The target was beta-phosphoglucomutase from Caloramator.

Target sequence: MIKAVIFDMDGVLIDNYEYHCIAWKEFARRRNINLSDEEIIKNFGRTNKEIFAQIFKRELNEDEVITLGEEKERVYREVYKEYVKPVDGLVDYLKFLKQKEIKTAVASSAPIENIDFILDELDIRNYIDAIAHAGMIKNGKPDPEIFLKAAEILGVEPRDCIVFEDSLAGIEAGVRAGMKVFGVATTYPKEKLTMAHETIDNFKKGNHWNI

Starting binder sequence: MKEEIKRIKETLEFNAETFQEWYEQGFKTKEEIKIFGEEAVEYQAKLIKDYSEEDYEELLEYMDEKLNL

Predicted structure:
């Protein structure tokens, strides 16, 4: 019997890939650098250090990467603020989980400031029992640590958890954590989410409601 | 204690089915799913309050069997 549901944030609670792309363009534009759509697409999945090296055409030290990363995330929050909306059916699904007394967590590689921003803008904090963020773990996805951390905070066993993820790395992490994983087809079409146990387009009624 | 081992074996069998599918589909190698299987046993064994080394080895052997290793 399922006792908890663990959500990734980006691409799961919100379909926000476009706004990260807009944020990179705007971040660069504020520094008089014009990033093409092709450059943005090629940077998908790269680290901030790699992206900044491309944008500024030099290697950056650790302090520069941290400072510029924080600036880029502030730009992201600015450009996304008026457009933040949940993936279809999310709020109804959260209400359903709460009615069933199923515990919930967010497990995200995003900085805590972005997690707080999304929870505030969607007004869903009351449905979220725990947060596992990058600062709490040593190993990022596809390592299972972040999902195991979420289960630990919730006080549930991994086998009693469902994970929602939009990425192959996150899907792998969830499965390796011993959890059932639904792929959410926001960033990628369902055909690309091949390692998940099941896939959904959004949170409207479907197999993920059979718990 | 034996009840807990039985429940863990059920969980490991579910994981093994998934890892085998990944291998069959070409997403992962046999070496990779062997590592994932050992990882799964480690995480499950830590949930048992007073598990023995003998219990741990039994779970490892069970997982290897289910992964066809």
């Amino acid at each position: 019997m399922i006792k908890a549901v663990i959500f990734d944030m980006d691409g799961v609670l919100i379909d926000n890939y476009e706004y990260h792309c807009i944020a990179w363009k705007e971040f660069a534009r504020r520094r008089n650098i014009n990033l093409s759509d092709e450059e943005i697409i090629k940077n998908f999945g790269r680290t901030n250090k790699e992206i900044f090296a491309q944008i500024f055409k030099r290697e950056l030290n650790e302090d520069e990467v941290i400072t510029l990363g924080e600036e880029k995330e502030r730009v992201y929050r600015e450009v996304y603020k008026e457009y933040v909306k949940p993936v279809d059916g999310l709020v109804d699904y959260l209400k359903f989980l709460k009615q069933k007394e199923i515990k919930t967590a967010v497990a995200s590689s995003a900085p805590i400031e972005n997690i707080d921003f999304i929870l505030d803008e969607l007004d869903i904090r009351n449905y979220i029992d725990a947060i596992a963020h990058a600062g709490m773990i040593k190993n990022g996805k596809p390592d299972p640590e972040i999902f195991l951390k979420a289960a630990e905070i919730l006080g549930v066993e991994p086998r009693d958890c469902i994970v929602f993820e939009d990425s192959l790395a996150g899907i792998e992490a969830g499965v390796r954590a011993g959890m059932k994983v639904f792929g959410v087809a926001t960033t990628y079409p369902k055909e690309k989410l091949t390692m998940a146990h099941e896939t959904i387009d959004n949170f409207k009624k479907g197999n993920h409601w059979n718990i | 204690m034996k009840e807990e081992i039985k429940r863990i074996k059920e969980t490991l069998e579910f994981n093994a089915e998934t890892f085998q599918e990944w291998y069959e589909q070409g997403f992962k190698t046999k070496e990779e799913i062997k590592i994932f299987g050992e990882e799964a046993v480690e995480y499950q064994a830590k949930l048992i309050k007073d598990y023995s080394e003998e219990d741990y080895e039994e779970l490892l052997e069970y997982m290897d069997e289910k992964l066809n290793l």

All complex structures and effects on binding were computed, not measured.

## Trial 1: F14Y, F19Y, F27D

Against the target, F14Y, F19Y and F27D made for a worse predicted binder than the starting design. Y14 still rested against target H197, while Y19 shifted from target V175 to R176. Loop residue D27 hydrogen-bonded to target T194 but put a carboxylate beside nonpolar M195, probably a poorer match than phenylalanine. The starting design remained the current lead.

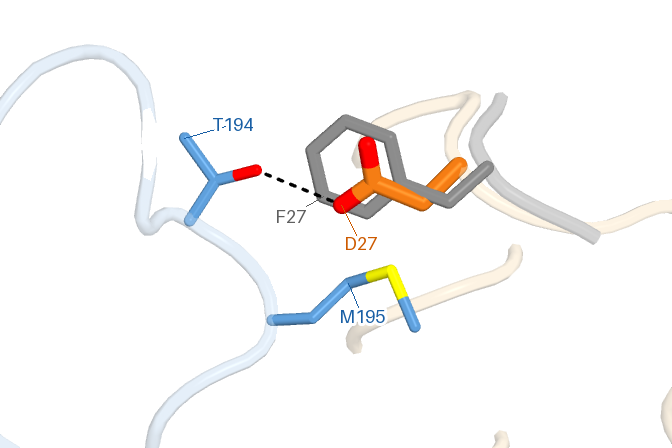
F27D beside target T194 and M195, with the old side chain gray, the new one orange and target residues blue. Dashes in these pictures mark polar contacts in a single prediction; the description keeps to bonds found in a majority of the models.

## Trial 2: T11Q, N15H, E39Y

The T11Q, N15H and E39Y variant, built from the current lead, was predicted to be much the weaker binder. It could not be placed reliably on the target. Previously, T11 had contacted target R159, N15 had grazed V175 and G178, and E39 had formed a salt bridge with R176. Losing that charge pair may have contributed.

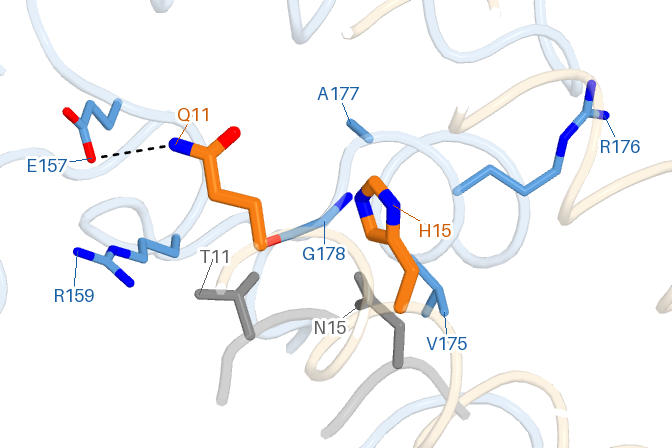
N15H and T11Q near target R159, V175 and G178.

## Trial 3: F27Y, Y43H

Versus the current lead, the F27Y and Y43H variant was predicted to bind better. Both positions kept a ring and the same target partners: T194 and M195 for Y27, and P144 and L148 for the smaller H43. Elsewhere, binder E10 gained a salt bridge with target R159, and N15 a hydrogen bond to the backbone of target V175. Neither substitution could be credited alone, and both were carried forward.

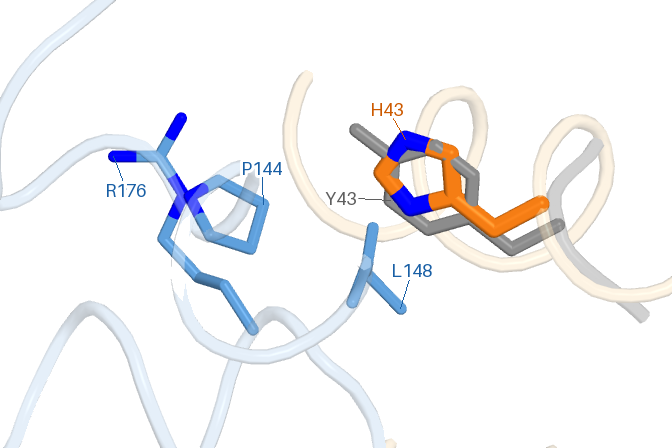
Y43H beside target P144, L148 and R176.

## Trial 4: Y27T, F36H

For the Y27T and F36H variant, binding was expected to be weaker than the current lead's. The short T27 reached target M195 but no longer T194, suggesting that the ring covered this loop better. On helix 2, H36 lay against target R176 as phenylalanine had. Binder E10 also lost its salt bridge with target R159.

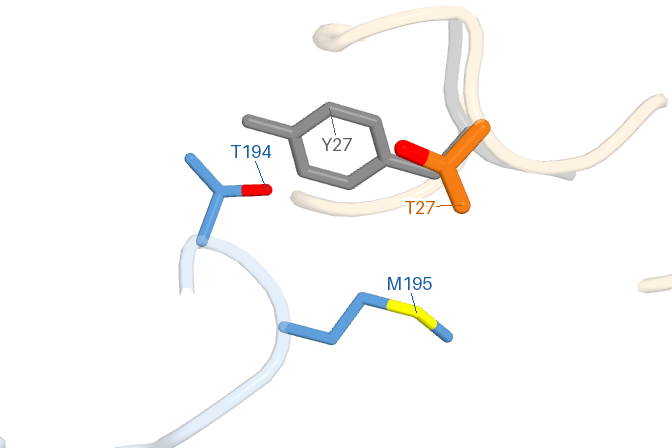
Y27T beside target T194 and M195.

## Trial 5: L47R, E54D, M63F

The computed verdict on L47R, E54D and M63F was reduced binding. On helix 2, L47 had only brushed target P158, whereas R47 formed a salt bridge with target E157. Positions 54 and 63, on helix 3, made no consistent target contact before or after. The contacts did not explain the decline.

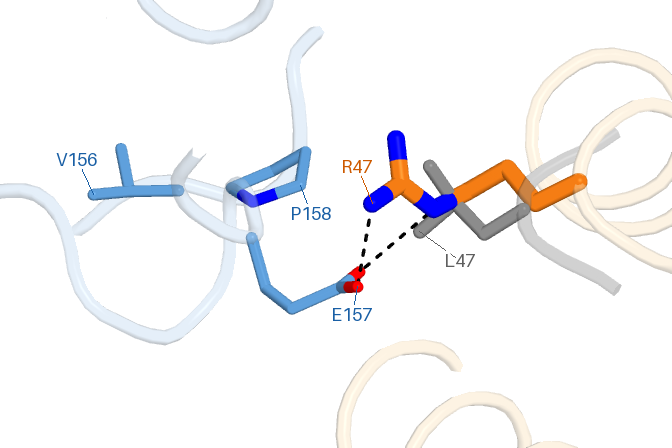
L47R near target V156, E157 and P158.

## Trial 6: Y27H, K28N, H43I

Y27H, K28N and H43I made for a far worse predicted binder. No dependable complex emerged. Neutral asparagine could not preserve the salt bridge between binder K28 and target E172. The other substitutions altered the rings that had covered target T194 and M195, and P144 and L148, leaving the cause unresolved.

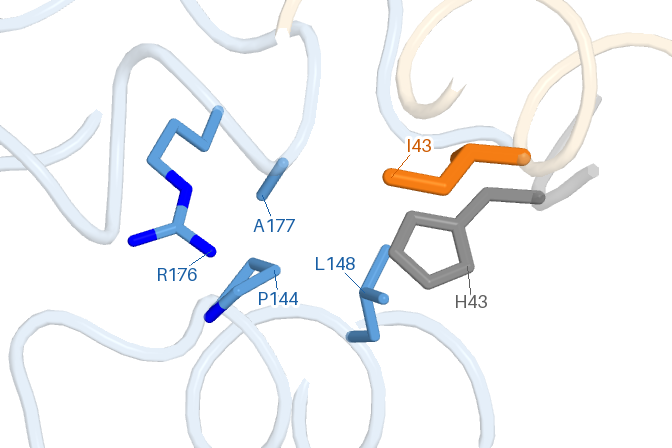
H43I near target P144, L148, R176 and A177.

## Trial 7: E10K, Y27S, H43Y

Built from the current lead, the E10K, Y27S and H43Y variant was by far the weaker binder in the predictions. Charge reversal at position 10 removed the salt bridge with target R159, and the small S27 retained target M195 but not T194. Y43 met target P144 and L148 as histidine had. Binder N15 also lost its hydrogen bond to target V175, so several losses may have added up.

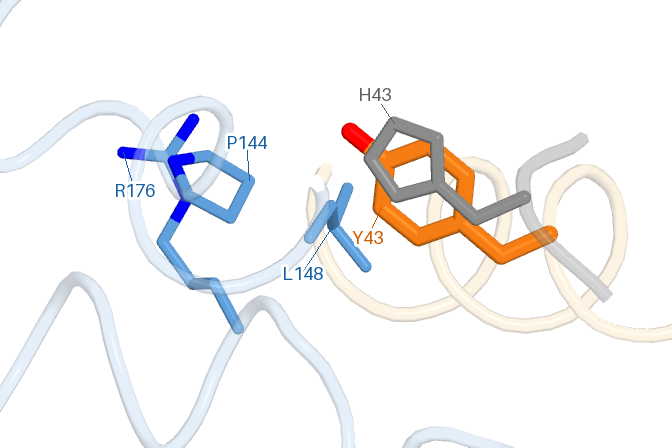
H43Y beside target P144, L148 and R176.

## Trial 8: R7K, F36L, L47R

Versus the current lead, the R7K, F36L and L47R variant bound better as modelled. R7 had sat near the like charge of target R159, whereas K7 lay against acidic E157, plausibly easing repulsion. L36 preserved the contact with target R176. R47 formed a salt bridge with target E157 and packed against P158, which leucine had only skimmed. Helix 1 also gained contacts with target G178 and M179.

All three substitutions were carried forward. Since L47R had also appeared in the unsuccessful trial 5, the accompanying substitutions apparently mattered.

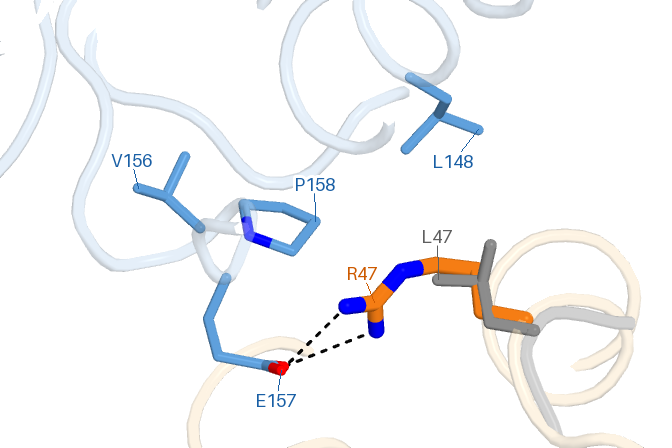
L47R near target E157 and P158, with the old binder laid onto the new pose.

## Trial 9: H43Y, Q44N

With H43Y and Q44N, binding was expected to be far weaker than the current lead's. Y43 kept target P144 and L148 and added a hydrogen bond to D143. On the same helix, Q44 had hydrogen-bonded to the backbone of target A177, but N44 made no lasting contact. Asparagine, one methylene shorter, probably could not span the gap, although tyrosine may have shared the blame.

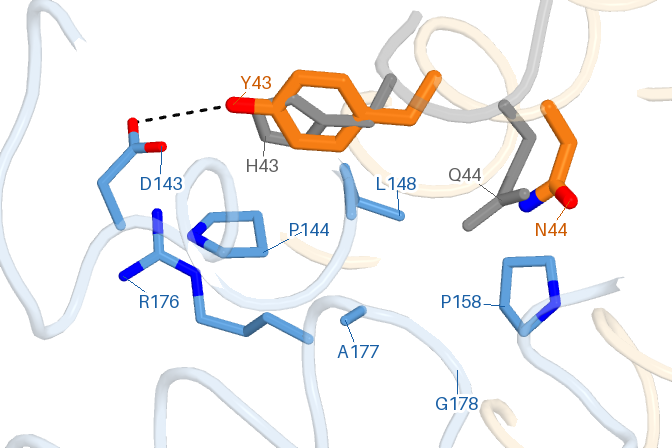
H43Y and Q44N near target D143, P144, L148 and A177.

## Trial 10: F19Q, H43S, Q44W

The verdict on F19Q, H43S and Q44W was sharply reduced predicted binding. The variant's position on the target was uncertain. It lacked the F19 ring that had lain against target V175 and R176, and the H43 ring against target P144 and L148. Bulky tryptophan was also unlikely to reproduce glutamine's hydrogen bond to target A177.

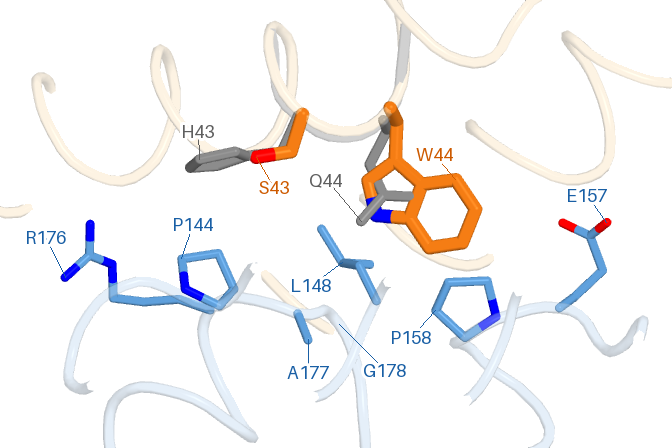
Q44W and H43S near target P144, L148 and A177, with the variant laid onto the earlier design's pose.

## Trial 11: L36A, Q44F, R47K

Against the target, L36A, Q44F and R47K made for a much worse modelled binder. A36 lost contact with target R176, presumably being too short. F44 packed against target P158 and A177, but its side chain could not hydrogen-bond. K47 kept the positive charge yet lost the salt bridge with target E157, merely grazing E152.

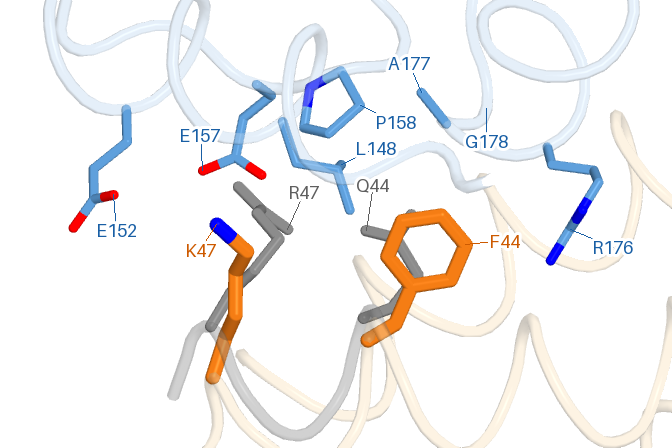
Q44F and R47K near target E152, E157, P158 and A177.

## Trial 12: W22I, Q44L

The W22I and Q44L variant, derived from the current lead, was the weaker predicted binder. On helix 1, W22 had spanned target E172, V175 and M195 and hydrogen-bonded to the M195 backbone; I22 kept only the packing against M195. L44 exchanged the bond to target A177 for contact with P158. Nonpolar contact seemed a poor replacement for these hydrogen bonds.

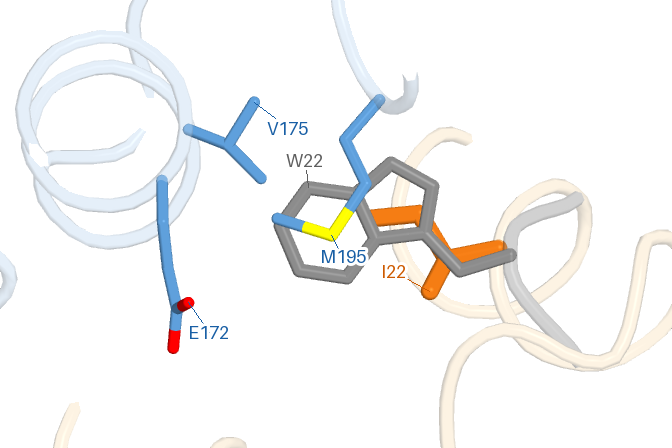
W22I beside target E172, V175 and M195.

## Trial 13: K7N, W22S, E39L

Versus the current lead, the K7N, W22S and E39L variant was computed to bind far worse. It found no well-defined binding position. Plausible causes were the loss of tryptophan's broad surface and of two complementary charges: K7 beside target E157, and E39 paired with target R176.

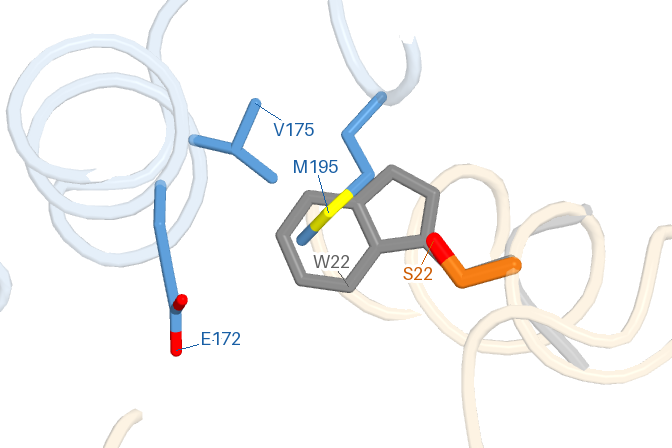
W22S near target E172, V175 and M195, with the variant laid onto the earlier design's pose.

## Trial 14: N15T, W22Y, Y27Q

For the N15T, W22Y and Y27Q variant, expected binding was about on par with the current lead's. Y22 kept target V175 and M195 and the backbone hydrogen bond, suggesting that another aromatic donor could serve here. Q27 hydrogen-bonded to the side chain and backbone of target T194. These bonds may have offset the loss of N15's bond to target V175 and K28's salt bridge with target E172. The current lead was retained.

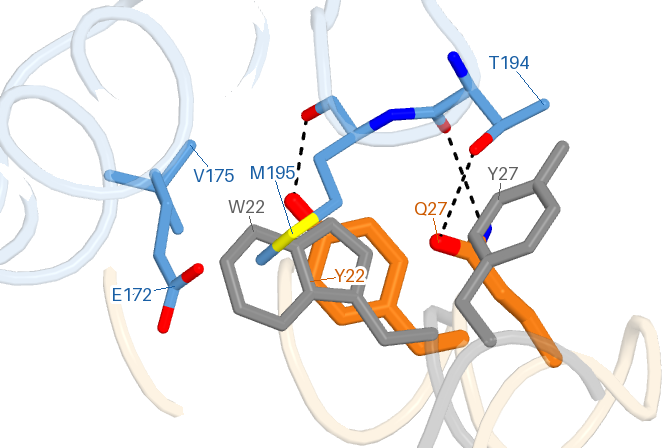
W22Y and Y27Q beside target E172, V175, T194 and M195.

## Trial 15: E10D, N15T, Y23L

The computed verdict on E10D, N15T and Y23L, all on helix 1, was improved binding. D10 only brushed target R159, as E10 had in the current lead. T15 gave up the hydrogen bond to the backbone of target V175, and position 23 had no consistent target contact in either form. The contacts did not account for the gain. All three substitutions were carried forward.

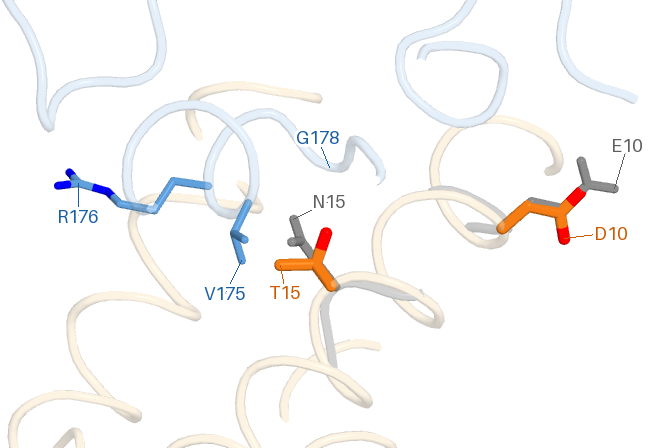
N15T and E10D, shown with target V175, R176 and G178.

## Trial 16: F14R, L36F, R47L

F14R, L36F and R47L made for a worse predicted binder than the current lead. F14 had nestled among target R159, M179, K180 and H197, whereas R14 scarcely reached R159 and G178, perhaps repelled by the basic residues. F36 still met target R176, and L47 touched target E157 and P158 without a salt bridge. Binder Q44 also lost its bond to target A177.

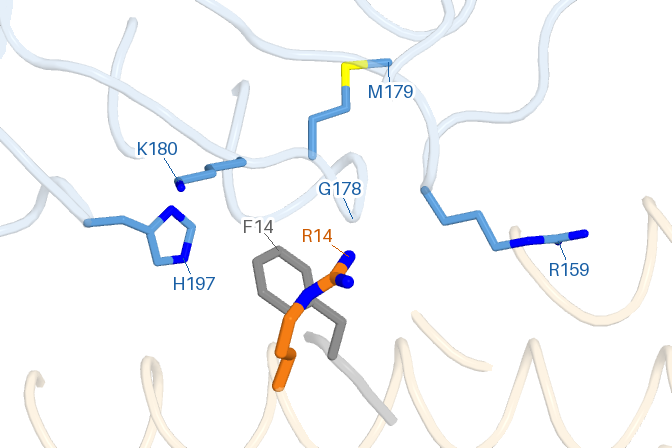
F14R near target R159, G178, M179, K180 and H197.

## Final design and target preferences

The best design came from trial 15 and was predicted to bind far better than the start, with a confidently modelled interface. It carried R7K, E10D, N15T, Y23L, F27Y, F36L, Y43H and L47R.

Final binder sequence: MKEEIKKIKDTLEFTAETFQEWLEQGYKTKEEIKILGEEAVEHQAKRIKDYSEEDYEELLEYMDEKLNL

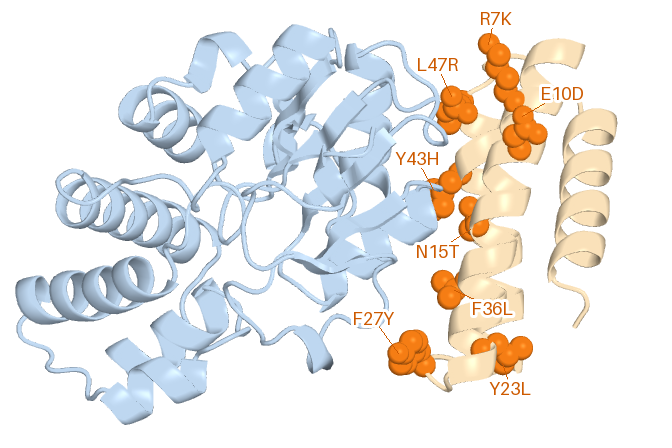
The final complex, with the target pale blue, the binder pale orange and side chains that differ from the start as orange spheres.

Because substitutions were always combined, preferences at single positions remained inferences. The predictions favored rings across the interface: binder F14 against target R159, M179, K180 and H197, F19 against target V175 and R176, Y27 over target T194 and M195, and a compact H43 against target P144 and L148. Binder L36 supplied nonpolar packing against target R176.

They also favored hydrogen-bonding side chains of suitable reach: an aromatic donor at binder position 22 for the target's M195 backbone, glutamine at 44 for its A177 backbone, and the unvaried T18 for its H197. Complementary charges completed the interface, with binder K7 and R47 at target E157, K28 at target E172, and E39 at target R176.

The predictions disfavored variants with small side chains at binder positions 22, 27, 36 or 43, a replacement for Q44, neutral residues at 28 or 39, or positive charge at 10 or 14, near target R159.